Fitting a nanobody to TdcF, step by step

A tryptophan is the only aromatic residue in this site on the bacterial reactive intermediate deaminase TdcF. The rest is a mix of charged, aliphatic and small residues spread over helices, strands and loops. The binder is a nanobody, with three variable loops, CDR1 to CDR3, on a conserved framework. All structures and binding outcomes here are computed, not measured.

Target sequence: MKREVVRVEPISTWLERWKAPASVVTCAGNMVFVSGLPPFDPATGEIAAGASIERQSELVMEQLKLCLVTAGASLDSVMKCNVFCTSAKHFATFNAVYARYFPKDPPTRIFVCIPEWTGPFDVEIDCIAMV

Starting nanobody: QVQLQESGGGLVQPGGSLRLSCAASGLIDSIKSMSWYRQAPGKERELVATTAWNVDATQYADSVKGRFTISRDNAKNTVSLQMNSLKPEDTAVYYCNLRARVRGEAQSYWGQGTQVTVSS

This is the structural model for those sequences.
């Protein structure tokens, strides 16, 4: 099976402007891989540095959903999420947002706190889904 | 040759409605998603709405939620955008985007665009 790159606008353009060497979505067969992305502000295309954890969480979840829909998948077909954050203090706030997107039978997940990041944001999520 | 035929644009007063339509034709293996984007003069092209083709999943820009509805007719390979409660800020060229497999490859196609003008 052949690996395919799927552009998801406007996120792909914003990621390229940030010069990140990553594709937003890749697919092979019935598998869909969605990149971990910074929380972009949709009004500006800039990373929402300094936004509340709730807002950053909403942005990364909305981006995840857009990527899935563009690739012909849905949140219901997500198999695994990897969640990264800057502090364990964010766990309850992130989960409250996250649960709005996975209200029933959520995918498998890891939630990990990282003491140092290179970017000016606090939450990141990637996923693997099926179509 | 894959082609997108857009229709339904025009001039409308604030508060009015329009329905855009985009039909995909040609030899298409499978459609993954269809989307509407728009571009106002001097602005970047922005997402309006997108729908997955084979699952019930949609996404809207915040600025149009509650006013616009994307829908699909899989039998006709057609996506529509019902635009209600139109505002002058909705004035733009609207573009249909198709993501599909064609001859075994993932491809992206854009329509020519249809003008929507909202003014009194």
């Amino acid at each position: 099976m052949k690996r395919e790159v799927v552009r998801v606008e406007p996120i792909s353009t914003w990621l390229e402007r940030w010069k990140a060497p990553a594709s937003v979505v890749t697919c092979a067969g019935n598998m869909v891989f969605v990149s971990g992305l910074p929380p972009f502000d949709p009004a500006t295309g800039e990373i929402a540095a300094g936004a509340s954890i709730e807002r950053q969480s909403e942005l990364v979840m909305e981006q995840l959903k857009l990527c899935l829909v563009t690739a012909g998948a849905s949140l219901d077909s997500v198999m695994k999420c990897n969640v990264f954050c800057t502090s364990a203090k964010h766990f309850a706030t992130f989960n409250a947002v996250y649960a709005r997107y996975f209200p029933k039978d959520p995918p498998t997940r890891i939630f990990v706190c990282i003491p140092e990041w290179t970017g000016p944001f606090d939450v990141e999520i990637d996923c693997i889904a099926m179509v | 040759q894959v082609q997108l035929q857009e229709s339904g644009g025009g001039l409308v007063q604030p508060g009015g409605s329009l329905r855009l339509s985009c039909a995909a034709s040609g030899l298409i293996d499978s459609i993954k998603s269809m989307s509407w984007y728009r571009q106002a003069p001097g602005k970047e092209r922005e997402l309006v709405a997108t729908t997955a083709w084979n699952v019930d999943a949609t996404q809207y820009a915040d600025s149009v939620k509650g006013r616009f509805t994307i829908s699909r007719d899989n039998a006709k390979n057609t996506v529509s955008l019902q635009m209600n409660s139109l505002k002058p800020e909705d004035t733009a060229v609207y573009y249909c985007n198709l993501r599909a497999r064609v001859r075994g490859e993932a491809q992206s196609y854009w329509g020519q665009g249809t003008q929507v003008t909202v003014s009194s």

Residues are numbered sequentially along each chain, not by an antibody scheme. Each step mutates the parent sequence, meaning the best design so far.

Q: Binder A52, in CDR2, rests against target G72. Is the A52V variant predicted to bind less well than the parent sequence?

A: Yes, far less well, and it cannot be placed reliably on the target. Glycine has no side chain, so alanine probably lies close to the target's backbone, with little room for a branched valine.

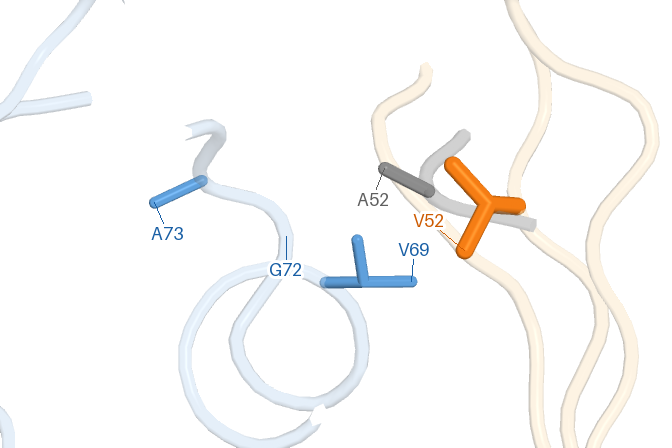
A52V near target V69, G72 and A73, with the old side chain gray, the new one orange and target residues blue. Throughout, dashed lines are the polar contacts of just the one model drawn; the description keeps to bonds found in a majority of the models.

Q: Binder S33, in CDR1, touches target T70 and hydrogen-bonds to its backbone. Could S33Y cost the binder some grip?

A: Yes, the predicted grip loosens greatly, and no dependable binding geometry emerges. Tyrosine keeps a hydroxyl, but its ring probably carries that group too far out to make the same bond.

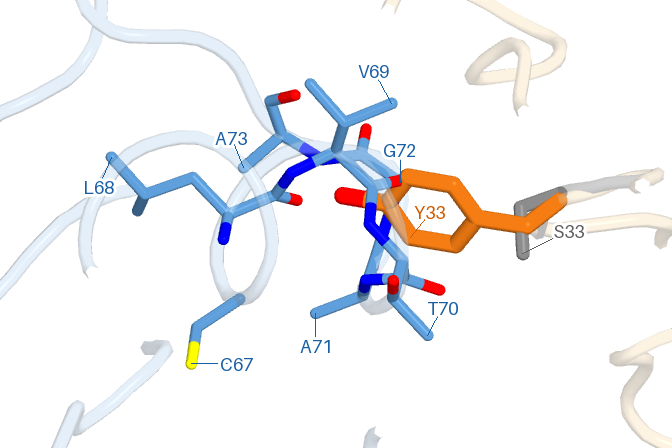
S33Y laid onto the parent's pose, near target V69, T70 and A71.

Q: Binder V55, in CDR2, leans on target A73, while S108, in CDR3, has no lasting contact. Would dropping the pair V55P and S108A mean missing a better binder?

A: No, predicted binding declines sharply, and the placement is uncertain. Proline may distort CDR2, although neither mutation is tested alone.

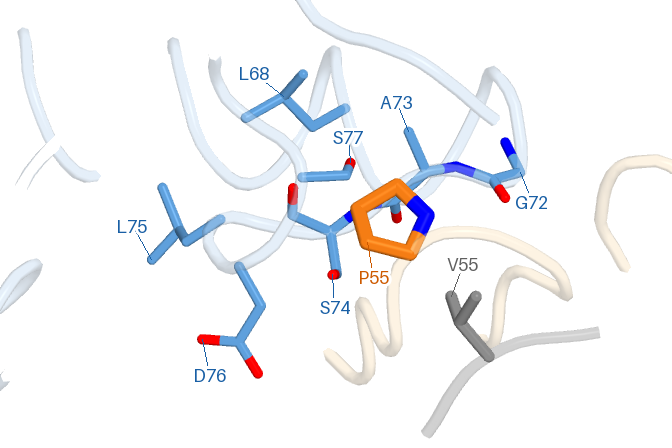
V55P laid onto the parent's pose, near target G72, A73 and S74.

Q: Is A52M, which replaces the binder alanine lying against target G72, likely to hurt the interaction?

A: Yes, it is predicted to hurt badly, leaving no trustworthy complex. Methionine is flexible and unbranched, yet fares like valine, which suggests that size is the obstacle.

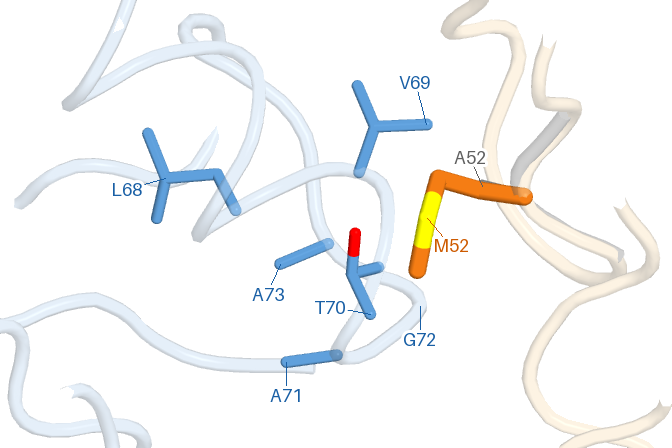
A52M overlaid on the parent's pose, near target A71, G72 and A73.

Q: Binder A57, in CDR2, sits against target S74. What is the likely effect of A57V?

A: A large predicted loss in binding, with no settled orientation. This alanine also seems to occupy a gap too shallow for valine.

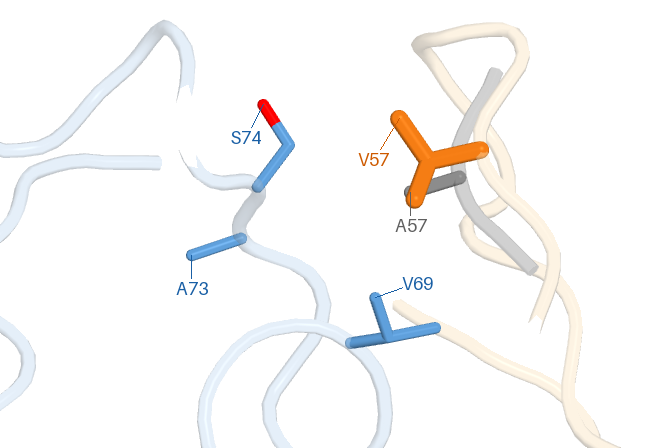
A57V with target V69, A73 and S74.

Q: V55T changes the binder valine touching target A73. Is this variant expected to bind less well than the parent sequence?

A: Yes, much less well, and its docking is unreliable. Threonine has nearly valine's shape but swaps a methyl for a hydroxyl, so this contact probably prefers a nonpolar surface.

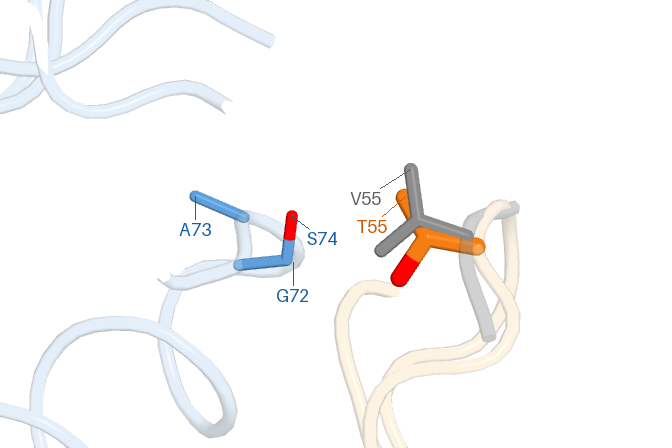
V55T with target G72, A73 and S74.

Q: Binder A52 and V55 meet target G72 and A73, respectively. Could A52P with V55T weaken the binder's hold?

A: Yes, the modelled hold is far weaker, with no clear arrangement of the two proteins. V55T is damaging by itself, so this step says little about the proline.

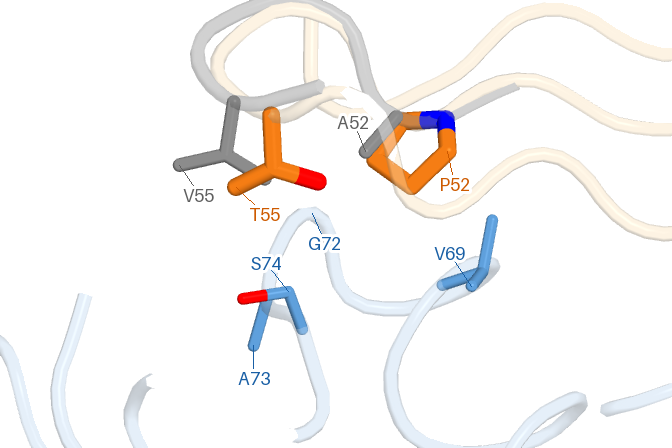
A52P and V55T overlaid on the parent's pose, near target G72, A73 and S74.

Q: In CDR2, binder T50 touches target V69, and A52 touches target G72. Would skipping T50D with A52L mean missing a better binder?

A: No, computed binding falls steeply, and new contacts cannot be trusted. A charge beside nonpolar V69, a bulky leucine against G72, or both could be responsible.

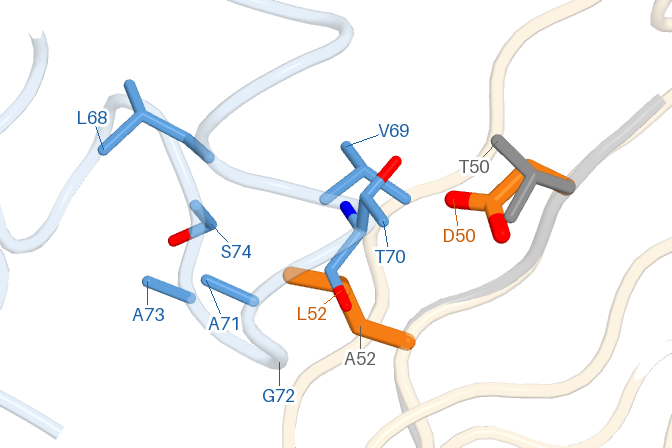
T50D and A52L laid onto the parent's pose, near target V69, T70 and G72.

Q: Is A57F, at the binder alanine beside target S74, likely to harm the interaction?

A: Yes, the predicted harm is severe, and the binder finds no convincing position. Valine and phenylalanine both lose to alanine here, strengthening the inference that space is tight.

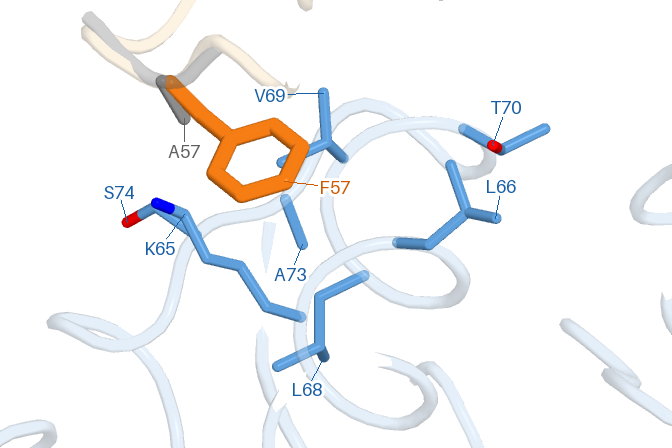
A57F laid onto the parent's pose, near target K65, V69 and S74.

Q: What is the likely effect of T50Q, which replaces the binder threonine resting on target V69?

A: A large loss in predicted binding, with the complex poorly defined. Glutamine is longer and ends in a polar amide, which may fit badly against this nonpolar patch of helix.

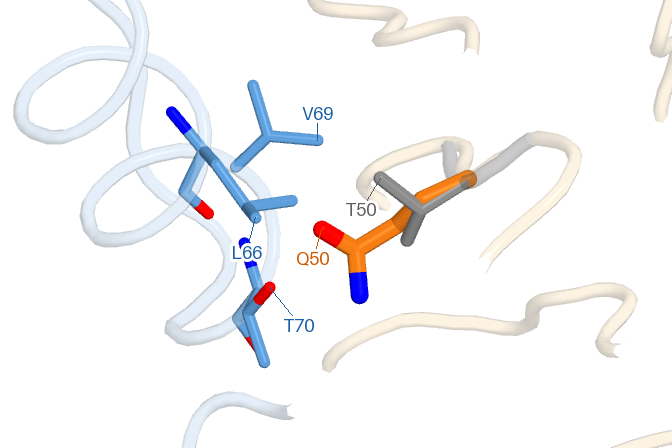
T50Q overlaid on the parent's pose, near target L66, V69 and T70.

Q: V55K replaces the binder valine that leans on target A73. Is this variant predicted to bind less well than the parent sequence?

A: No, it is predicted to bind better, and it becomes the parent sequence. K55 keeps the A73 contact and also reaches target V131. Elsewhere, binder K32 gains contact with target A71, and binder R99 leaves target V6. Lysine's long hydrocarbon stem probably supplies the nonpolar surface that threonine partly gives up, with more reach than valine.

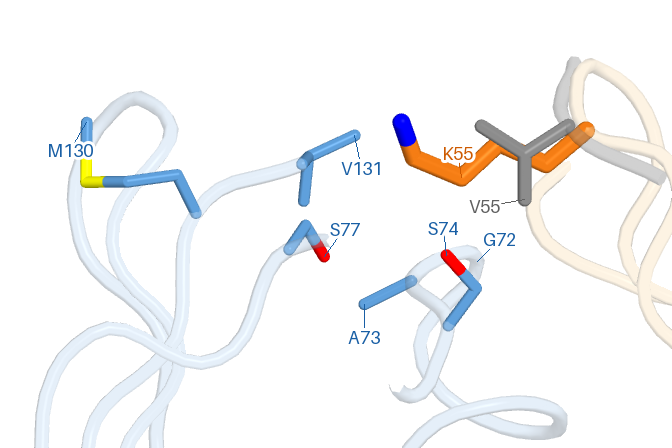
V55K with target A73, S74, M130 and V131.

Q: Binder K55 now touches target A73 and V131, while Q107, in CDR3, has no stable contact. Could K55A with Q107R cost some grip?

A: Yes, the predicted grip loosens greatly, so the parent sequence stands. A55 only grazes target G72, A73 and S74, and R107 finds no steady partner. Binder R99 regains target V6, but binder K32 loses its A71 contact and a salt bridge to target E4. Shortening residue 55 is a plausible cause, though Q107R may contribute.

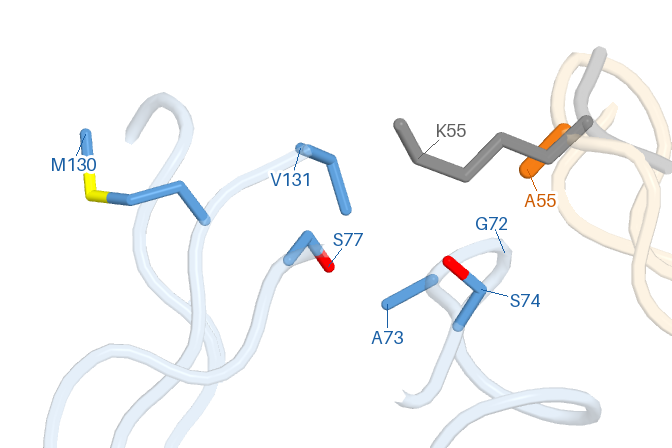
K55A with target G72, A73, S74 and V131.

Q: Binder R99, in CDR3, lies against target R7 and T70 and hydrogen-bonds to the R7 backbone, while binder S108 has no regular partner. Would dropping R99N with S108N mean missing a better binder?

A: Yes, predicted binding is far better, and both mutations join the parent sequence. N99 only brushes target V6, R7 and T70, and N108 makes no lasting contact. However, binder K32 now meets target V6, and framework W110 meets target E9. Removing a bulky, positive side chain near target R7 may let the surfaces settle together, but neither mutation can be credited alone.

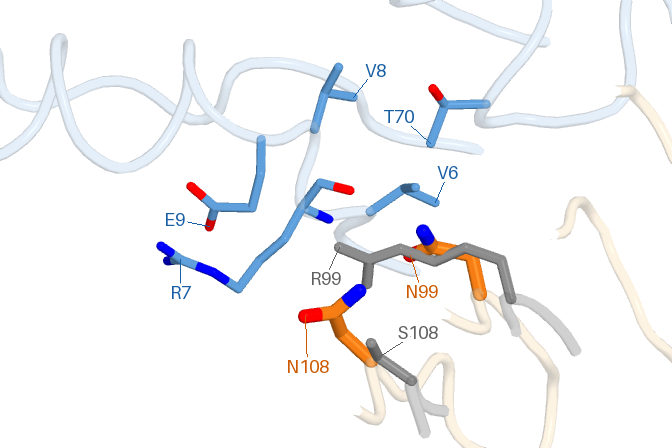
R99N and S108N with target V6, R7, E9 and T70.

Q: Binder G104, in CDR3, only skims target K2 and E4. Is G104W likely to hurt the interaction?

A: No, the modelled interaction stays about the same, and the parent sequence is kept. Tryptophan makes equally faint contact with K2 and E4, so its bulk probably lies outside the interface.

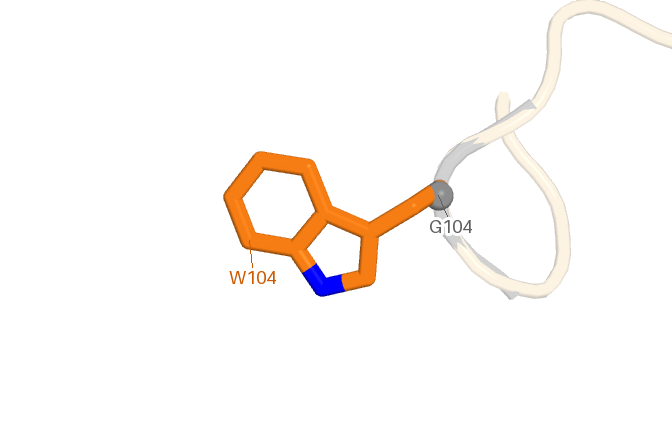
G104W, with no target residue close enough to be drawn.

Q: Binder R101, in CDR3, forms a salt bridge with target E4, and G104 lightly brushes target K2 and E4. What is the likely effect of R101I with G104R?

A: No real change in predicted binding, so neither mutation is carried forward. I101 rests against E4 without the charge pairing, and R104 just grazes K2. The salt bridge seems replaceable, at least in this combination.

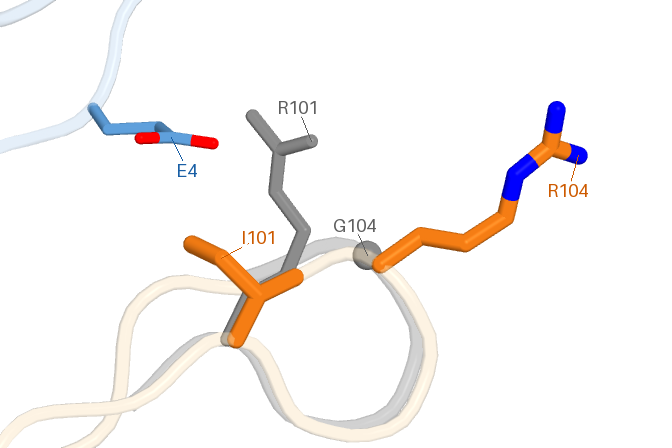
R101I and G104R with target E4.

Q: Binder T50 touches target L66 and V69. Binder Q59, also in CDR2, lies against target K65 and L66, and hydrogen-bonds to the E62 side chain and the backbones of E62 and L66. Is the variant with T50W and Q59R predicted to bind less well than the parent sequence?

A: Yes, far less well, with no reliable fit, and the parent sequence stays. Tryptophan may crowd the helix, and arginine may not reproduce glutamine's hydrogen bonds, but their effects cannot be separated.

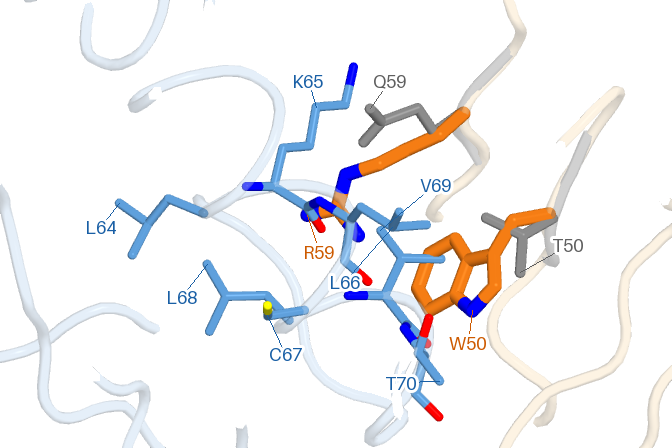
T50W and Q59R laid onto the parent's pose, near target K65, L66 and V69.

The best design overall carries V55K, R99N and S108N. It is predicted to bind far better than the starting nanobody, through a confidently modelled interface.

Final nanobody: QVQLQESGGGLVQPGGSLRLSCAASGLIDSIKSMSWYRQAPGKERELVATTAWNKDATQYADSVKGRFTISRDNAKNTVSLQMNSLKPEDTAVYYCNLNARVRGEAQNYWGQGTQVTVSS

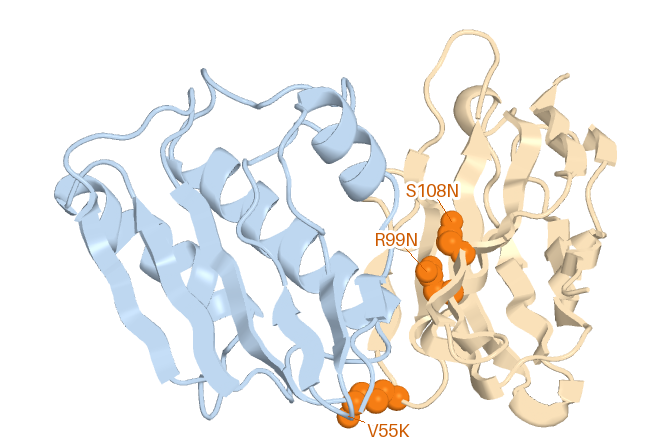
The whole final complex, with the target pale blue, the binder pale orange and the side chains changed by V55K, R99N and S108N as orange spheres.

Against this target, the predictions favor small side chains facing the stretch from V69 to S74. That means binder serine at 33 to bond with the T70 backbone, threonine at 50 against L66 and V69, and alanines at 52 and 57 against G72 and S74. Every variant that alters these positions fares much worse, so avoid adding bulk there. At binder position 55 they favor lysine, whose long side chain reaches target A73 and V131. Threonine does poorly there, as do proline and alanine in paired mutations.

In the modelled complex, binder Q59 and L47 also hold the helix around target L66, Y37 and W110 meet target E9, and K32 touches target V6 and A71. Salt bridges join binder K32 and R101 to target E4, binder E44 to target R17, and binder E105 to target K2, though most of these contacts are untested by mutation. CDR3 appears more forgiving: the changes tried at 101 and 104 make little difference, and the predictions favor asparagines at 99 and 108 together over the starting arginine and serine.